# Reading a minibinder's interface with an epimerase/dehydratase domain

The starting design is a 79-residue minibinder that lays its first strand alongside a strand of the target and rests its helix on the neighbouring surface. The target is an NAD-dependent epimerase/dehydratase domain-containing protein from Gammaproteobacteria, possibly just one domain of it. All structures and changes in binding here come from computation, not experiment.

Target sequence: MENLANIYLWKYPQLNISILRPCNIAGPGVLNSMSLLLSSRVAPVLVGFSPMMQFIHVEDMADAIVLALEKNHPGVYNVARDDWIGYQDALLRCGCHRVFIPSAPEALARKISKTLGWKGWPEYLMNYYKYSVIIDGSLFNKTFGFNPKHNLSEIFAYYRETKELGIL

Starting design: GLHGITFIVIRNPDGSTILAGFSDDSDDLLLEIDVDNFTVEFFNDDGVPKRPVTREVIKEVIRAAAELDAALFADLDDR

Computed backbone of the complex, before any changes:
């Protein structure tokens, strides 16, 4: 009984929890997998695919976290701009050279992978370059009064300009 | 996206606030900050006066989380 009571005290939240699920965070000093591709001189593209992607500037993401620290609104929130861009267009605007990788019919690609030692493509890598993921950030914007200040052009211009200057 | 970081703000009944970051792919805890005890040198609580978690500190937290998550991703890819 006493052990069960302790479990209930731990299970019943006295906690106010705000969960922020951002889209791709990008900008100066961000070194996640997508930002590393945008920073690179070359990046892979699956032939026939340009998934739609969303980006948020690191400055705007910082503002979003600050708002979540200042205002008590428990819940689950997406953090994103209300615009998006195709992967190939994002690469071009960042000054990346696209390296086209053939996309074989799925059945053939799986057979080839098995024959070459059954080391298949990591599924999350294939899906990341094939399928669009778009999230709706409007609930966070309305609830916290969030208004992102940096647009996609500013994000991509940073990567293009730093490559042109030889910094990246 | 399918590969990213979730940030969580936890407000405890005692009035303290925690900021945590988790990898969406691995469910690993990337970072955790007691907002009320944060110091200039990060994670130092040896009696140094507390400083508020500023916007600049939050940017450093975002960058650190992204770098750690990228390192975990590269390690998984090498397996």
């Amino acid at each position: 009984m006493e052990n069960l009571a302790n479990i209930y005290l731990w299970k019943y939240p006295q906690l106010n929890i705000s969960i922020l699920r951002p889209c791709n965070i990008a900008g100066p000093g961000v070194l996640n997998s997508m930002s590393l591709l945008l920073s690179s001189r070359v990046a892979p593209v699956l032939v026939g695919f340009s998934p739609m992607m969303q980006f948020i500037h690191v400055e705007d993401m910082a503002d979003a976290i600050v708002l979540a620290l200042e205002k008590n609104h428990p819940g689950v929130y997406n953090v994103a701009r209300d615009d998006w861009i195709g992967y190939q267009d994002a690469l071009l605007r960042c000054g990346c050279h696209r390296v086209f990788i053939p996309s074989a019919p799925e059945a053939l690609a799986r057979k080839i992978s098995k024959t070459l030692g059954w080391k298949g493509w990591p599924e999350y890598l294939m899906n990341y370059y094939k399928y669009s993921v778009i999230i709706d950030g409007s609930l966070f914007n309305k609830t916290f009064g969030f208004n992102p200040k940096h647009n996609l052009s500013e994000i991509f211009a940073y990567y293009r300009e730093t490559k042109e200057l030889g910094i990246l | 996206g399918l590969h990213g970081i979730t940030f969580i703000v936890i407000r405890n009944p005692d009035g303290s606030t925690i900021l945590a970051g988790f990898s969406d792919d691995s469910d690993d805890l990337l970072l955790e900050i007691d907002v009320d005890n944060f110091t200039v040198e990060f994670f130092n609580d040896d009696g140094v006066p507390k400083r508020p978690v500023t916007r600049e500190v939050i940017k450093e937290v975002i960058r650190a989380a992204a770098e750690l998550d990228a390192a975990l991703f590269a390690d998984l890819d090498d397996r």

Binder Phe7, Val9 and Arg11 form backbone hydrogen bonds with target Leu20, Ser18 and Asn16, respectively. On the binder's helix, Ile58 and Ile62 meet a hydrophobic patch around target Ala62 and Ile65, while binder Arg55 and Lys59 form salt bridges with target Glu59.

Every substitution is made in the binder, on the best design so far, called the current lead.

## The helix and the sheet beside it

What happens on changing alanine 70 to leucine and alanine 74 to glutamine?

Result: The pair is predicted to be helpful, and this design becomes the current lead. Ala70 touched only target Asn32, whereas the longer leucine also reaches target Leu31 and Leu36. Binder Ala66 loses its contact with Asn32, and position 74 has no steady partner before or after. Added hydrophobic contact is a plausible cause, though neither substitution is tested alone.

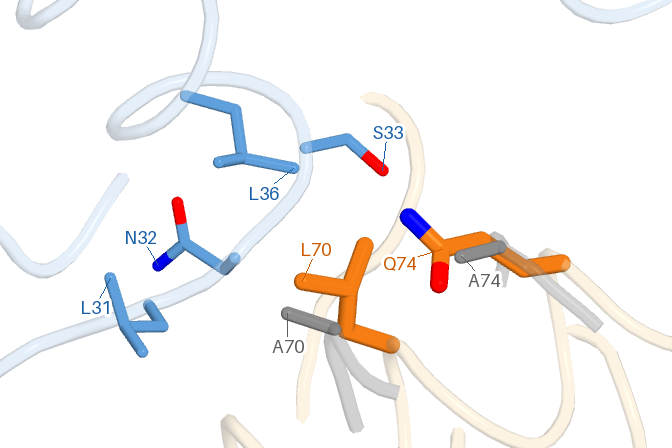
Alanine 70 to leucine and alanine 74 to glutamine, with old side chains gray, new ones orange, and target Leu31, Asn32, Ser33 and Leu36 blue. Dashes in these pictures mark polar contacts in a single prediction; the text counts only contacts that most of the models share.

How does the design fare with isoleucine 10 to methionine, asparagine 12 to aspartate and arginine 55 to valine?

Result: These are predicted to be harmful and are dropped. Val55 still touches target Val66, but gives up arginine's salt bridges to target Glu59 and Asp63 and its hydrogen bond to the Glu59 backbone. That loss may outweigh Met10's added contact with target Tyr8 and Asp12's faint one with target Leu15.

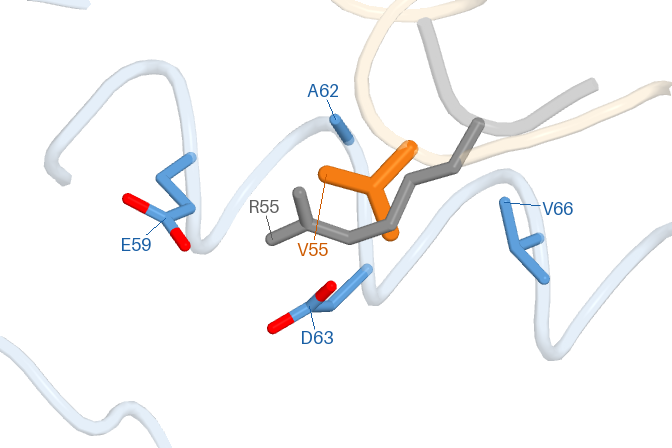
Arginine 55 to valine, with target Glu59, Asp63 and Val66.

What follows from phenylalanine 22 to aspartate and leucine 29 to lysine?

Result: The combination is predicted to be severely harmful, so the current lead stands. Phe22, on the second strand, lies against target Leu4, while aspartate meets target Met1 instead. Position 29 makes no steady contact either way. A charge probably suits this hydrophobic spot poorly, although Lys29 could also disturb the binder's own fold.

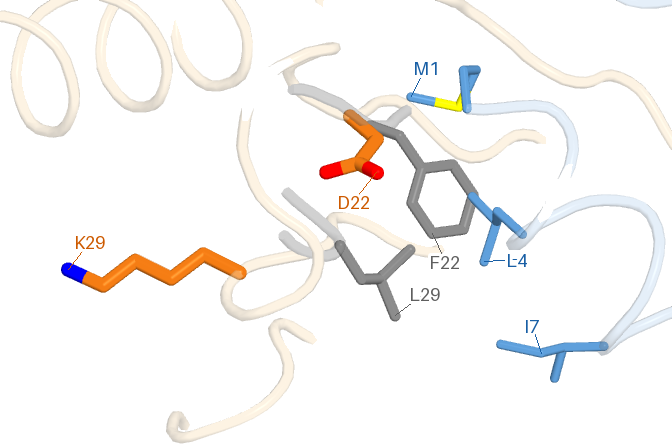
Phenylalanine 22 to aspartate and leucine 29 to lysine, with target Met1, Leu4 and Ile7.

What about phenylalanine 22 to asparagine, valine 53 to proline and leucine 70 to glutamate?

Result: Predicted to be harmful, this set is not kept. Glu70 gains hydrogen bonds to target Ser33 but loses target Leu31. Asn22 still reaches target Leu4, and position 53 stays marginal. Elsewhere, binder Arg55 and Phe73 lose contacts, and binder Glu56 comes near the like charge of target Glu59. The new hydrogen bonds may not repay these costs and the loss of nonpolar surface.

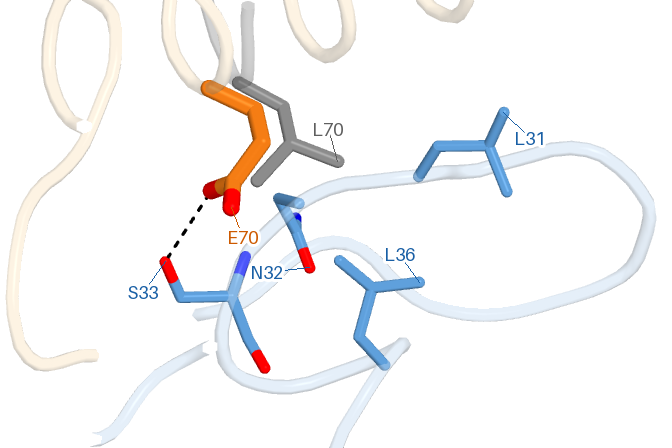
Leucine 70 to glutamate, with target Leu31, Asn32, Ser33 and Leu36.

## The paired strand and the rim

What comes of leucine 2 to glutamate, arginine 11 to histidine and lysine 59 to arginine?

Result: Together they are predicted to be harmful, leaving the current lead in place. Arg11's side chain hydrogen-bonds to the backbone of target Ala68, Leu69 and Lys71, where a helix ends. The shorter histidine preserves strand pairing but, of those bonds, keeps only the one to Ala68. Glu2 loses leucine's contacts with target Leu125 and Tyr128, while Arg59 retains the salt bridge to target Glu59. The losses at either position 2 or 11 could be responsible.

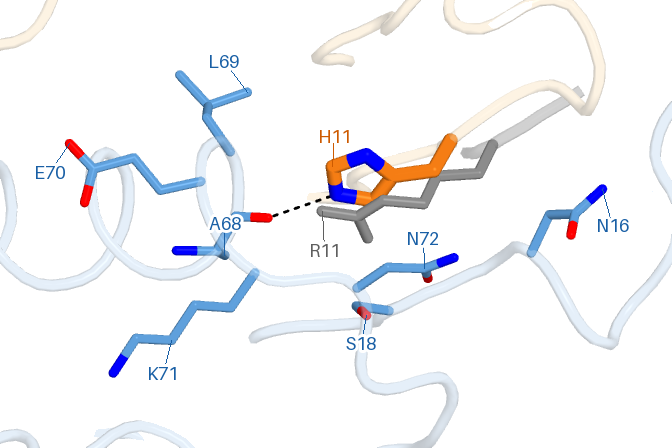
Arginine 11 to histidine, with target Asn16, Ala68, Leu69 and Lys71.

How do glutamate 32 to glutamine and glutamate 67 to phenylalanine affect the design?

Result: They are predicted to be harmful and are discarded. Position 32 has no steady target partner, and position 67 only grazes target Leu31 with either side chain. The contacts do not explain this outcome.

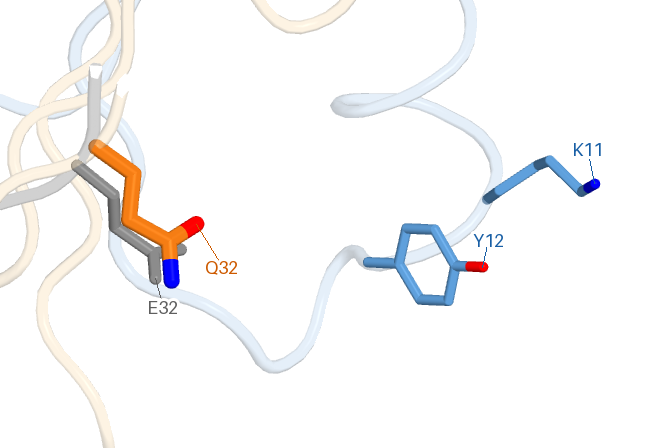
Glutamate 32 to glutamine, with target Lys11 and Tyr12.

What is the effect of glycine 1 to aspartate with phenylalanine 7 to tyrosine?

Result: The effect is predicted to be helpful, and both substitutions join the current lead. Tyr7 keeps the backbone bond to target Leu20 and the contact with target Ile65, but loses target Pro22 and Met61. Asp1 brushes target Tyr128 and Val133, where glycine had no steady contact. Binder Leu2 and His3 newly meet target Arg21 and Leu125, respectively, so a better-seated N-terminal loop may contribute.

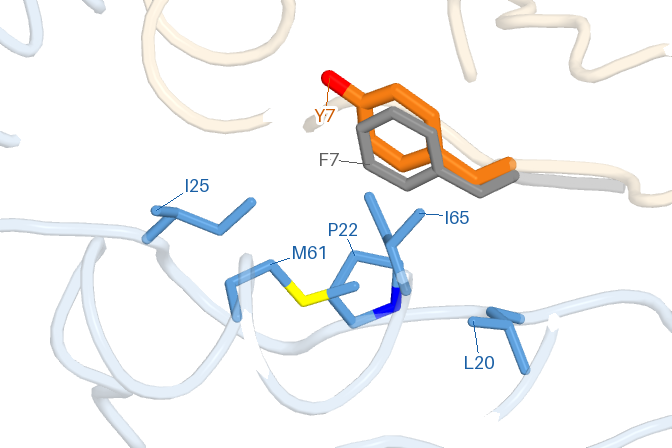
Phenylalanine 7 to tyrosine, with target Leu20, Pro22, Met61 and Ile65.

What if the substitutions are isoleucine 8 to valine and valine 9 to isoleucine?

Result: The swap is predicted to be harmless, with no clear gain, and is not carried forward. Val8 keeps target Ile19 but loses target Ala5. Ile9, like valine, pairs with target Ser18 and touches target Ala68 and Leu69. Both side chains are beta-branched and hydrophobic, which probably lets either serve in this strand.

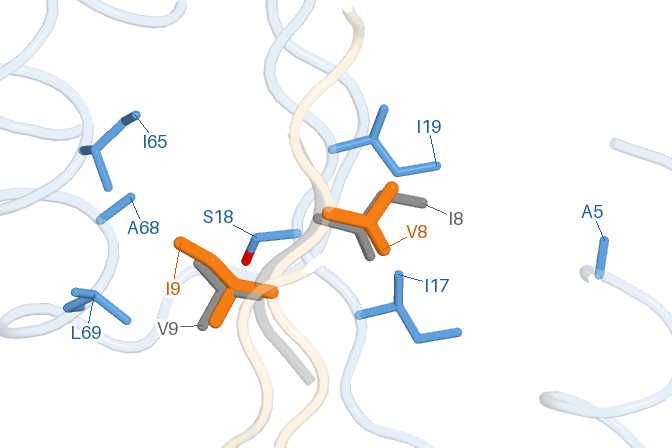
Isoleucine 8 to valine and valine 9 to isoleucine, with target Ala5, Ile19, Ala68 and Leu69.

Where do tyrosine 7 to isoleucine and asparagine 12 to isoleucine take the design?

Result: This pair is predicted to be very harmful and is set aside. Ile7 retains tyrosine's contacts with target Leu20 and Ile65, and Ile12 sits more firmly against target Leu15 than asparagine did. However, binder Leu2 loses target Arg21 and Ile135, and binder Arg55 loses target Val66. The local contacts explain little, so the cost may lie in these distant changes.

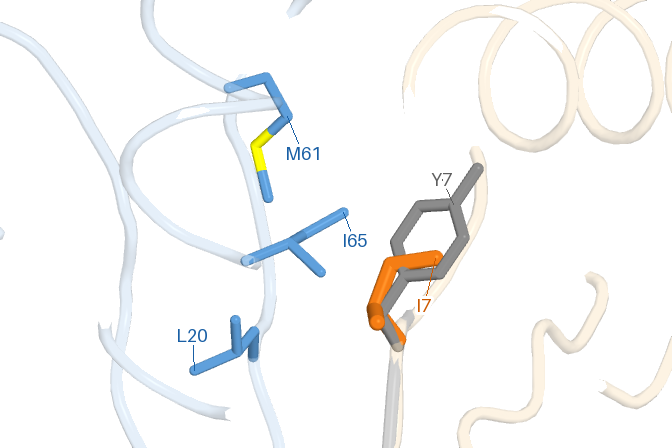
Tyrosine 7 to isoleucine, with target Leu20, Met61 and Ile65.

## The helix and an acidic loop

What do leucine 31 to phenylalanine, phenylalanine 73 to methionine and aspartate 77 to alanine do together?

Result: They are predicted to be helpful, giving a new current lead. Met73 touches target Tyr124 as phenylalanine did, and positions 31 and 77 still have no steady target contact. Binder Tyr7 now reaches target Pro22 and Met61. A subtle change in the binder's packing is possible, but no single substitution can take the credit.

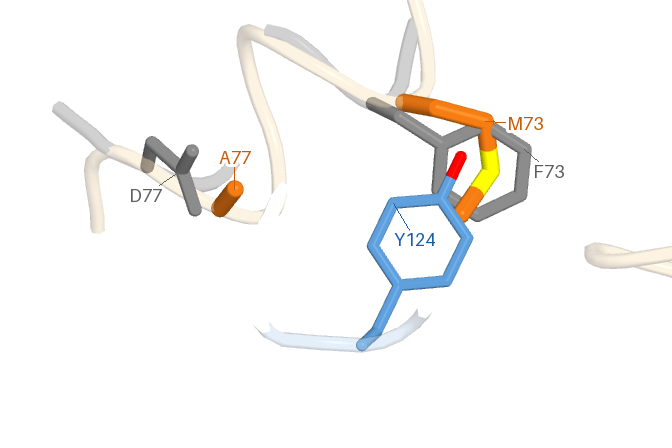
Phenylalanine 73 to methionine and aspartate 77 to alanine, with target Tyr124.

How does the interface respond to aspartate 28 to glutamate and lysine 59 to arginine?

Result: The change is predicted to be harmless, and the current lead stays. Position 28 has no steady contact in either form. Arg59 loses lysine's contact with target Ala62 but keeps the salt bridge to target Glu59. This suggests that the earlier design containing Arg59 suffered mainly from Glu2 or His11.

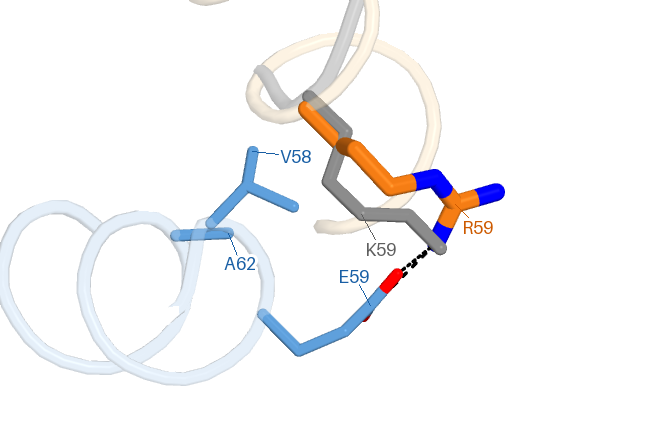
Lysine 59 to arginine, with target Val58, Glu59 and Ala62.

What happens with aspartate 24 to asparagine and aspartate 27 to leucine?

Result: Removing these charges is predicted to be harmless, though neither substitution is adopted. Asp27's hydrogen bond to the backbone of target Met1 disappears, as does Asp24's light touch there, while binder Ala77 gains target Tyr124. A bond to a chain end, which is often mobile, may be worth little.

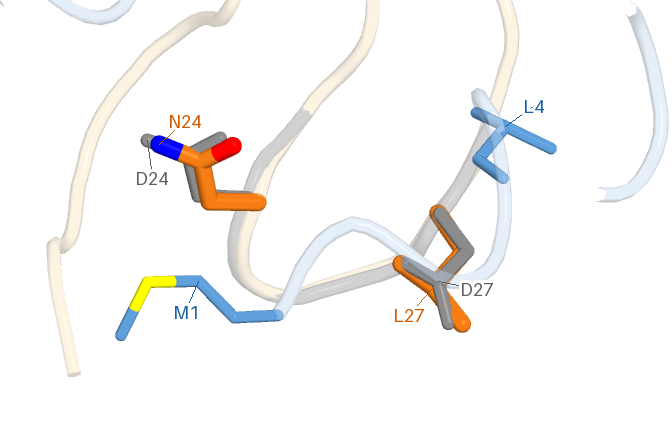
Aspartate 24 to asparagine and aspartate 27 to leucine, with target Met1 and Leu4.

## Around the hydrophobic patch and its edges

What is the outcome of arginine 11 to methionine, proline 13 to phenylalanine and arginine 63 to leucine?

Result: The set is predicted to be severely harmful and is dropped. Met11 loses arginine's pairing with target Asn16 and its bonds to the target helix end, joining Phe13 against target Leu15. Leu63 cannot replace arginine's hydrogen bond to the backbone of target Pro28. The binder shifts, with its Ile8 replacing Tyr7 as the backbone partner of target Leu20, which suggests a slip in strand register.

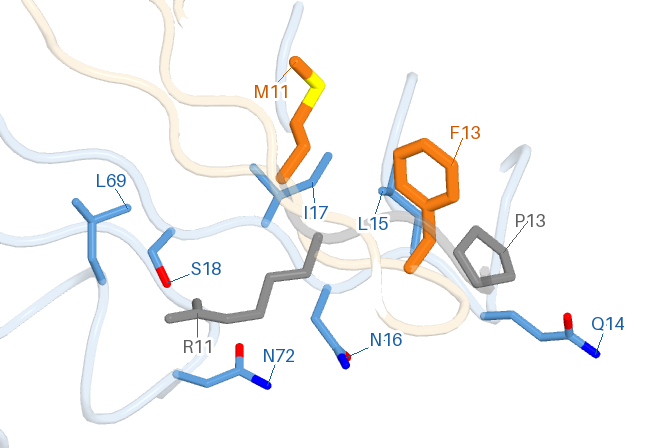
Arginine 11 to methionine and proline 13 to phenylalanine, with target Gln14, Leu15, Asn16 and Asn72.

How about threonine 39 to isoleucine, isoleucine 58 to valine and lysine 59 to arginine?

Result: Predicted to be harmless, these leave the current lead unchanged. Val58 still reaches target Ala62 and Ile65, Arg59 keeps the salt bridge to target Glu59, and position 39 remains without a steady partner. Preserving each contact's chemical character appears to be enough here.

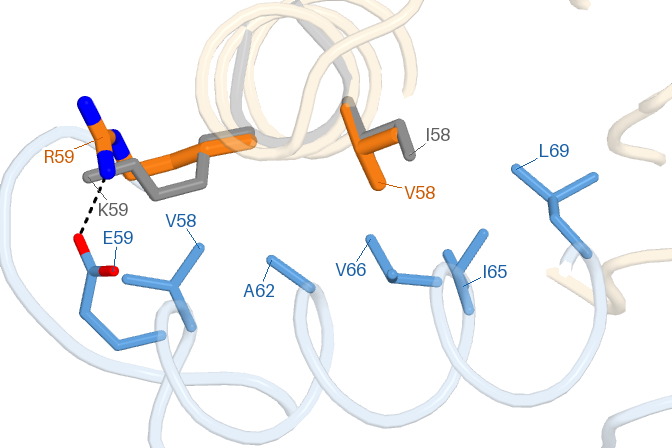
Isoleucine 58 to valine and lysine 59 to arginine, with target Glu59, Ala62 and Ile65.

What follows from arginine 11 to alanine, isoleucine 62 to glutamate and glutamine 74 to glutamate?

Result: This combination is predicted to be very harmful and is not kept. Ala11 retains only the backbone pairing with target Asn16. Binder Glu62 bonds to the backbone of target Ala62, but loses target Ile25 and Val58 and brings a charge into the hydrophobic patch. Glu74 loses the hydrogen bond that Gln74 makes to the backbone of target Lys119 in the current lead. Any of these could contribute.

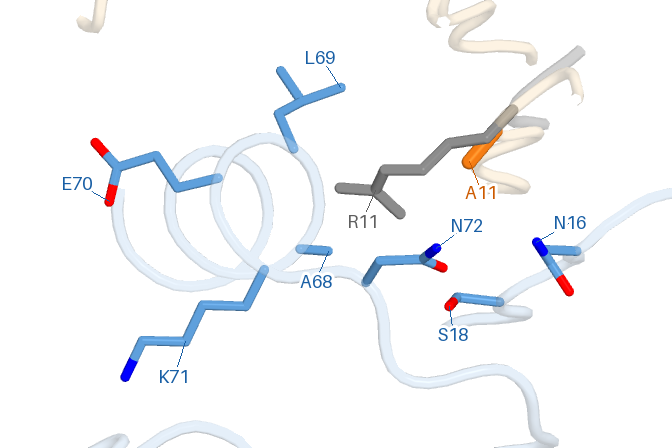
Arginine 11 to alanine, with target Asn16, Ala68, Leu69 and Lys71.

What if isoleucine 5 to valine accompanies aspartate 24 to asparagine and aspartate 27 to leucine?

Result: The trio is predicted to be harmless, and the current lead holds. Ile5 skims target Leu20 and Pro22, and valine only the latter. Positions 24 and 27 again let go of target Met1, with Leu27 now meeting target Leu4. These peripheral positions seem tolerant.

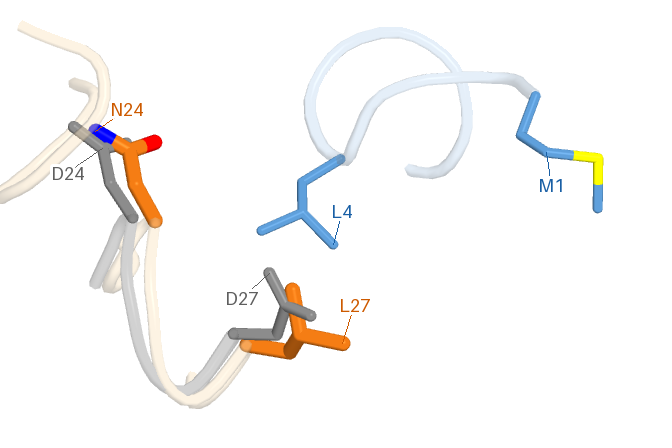
Aspartate 24 to asparagine and aspartate 27 to leucine, shown with target Met1 and Leu4.

## The interface as a whole

The best design carries glycine 1 to aspartate, phenylalanine 7 to tyrosine, leucine 31 to phenylalanine, alanine 70 to leucine, phenylalanine 73 to methionine, alanine 74 to glutamine and aspartate 77 to alanine. It is predicted to be far better than the start, with a confidently modelled interface.

Final design: DLHGITYIVIRNPDGSTILAGFSDDSDDLLFEIDVDNFTVEFFNDDGVPKRPVTREVIKEVIRAAAELDLALMQDLADR

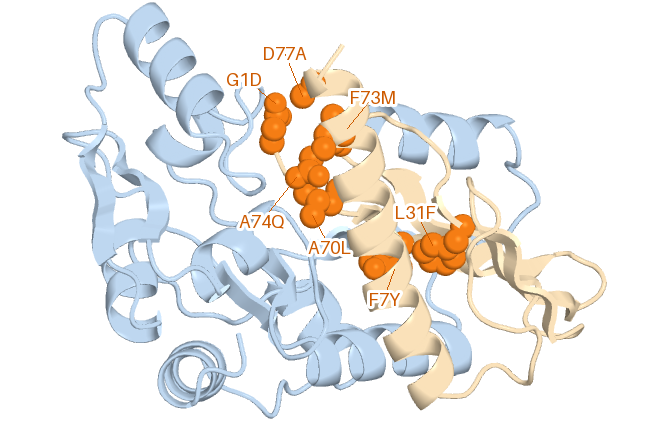
The whole final complex, with the target pale blue, the binder pale orange and side chains that differ from the start as orange spheres.

The predictions favor a binder strand paired in register with target Asn16, Ser18 and Leu20, carrying an aromatic residue at 7, branched hydrophobics at 8 and 9, and arginine at 11 to reach the target's helix end. On the binder's helix, they favor nonpolar side chains at 58 and 62 against the patch around target Ile65, positive charges at 55 and 59 facing the target's acidic Glu59 and Asp63, and leucine at 70 beside target Leu36. Binder Phe22 covers target Leu4, Met73 meets target Tyr124, and Arg63 and Gln74 bond to the target's backbone.

Because the substitutions came in groups, these preferences are inferences. The predictions tolerate conservative swaps at binder positions 5, 8, 9, 58 and 59, and loss of charge at 24 and 27. They disfavor designs that replace Arg11 or Arg55, remove the ring at 7, or put polar or charged side chains at 22, 62 or 70.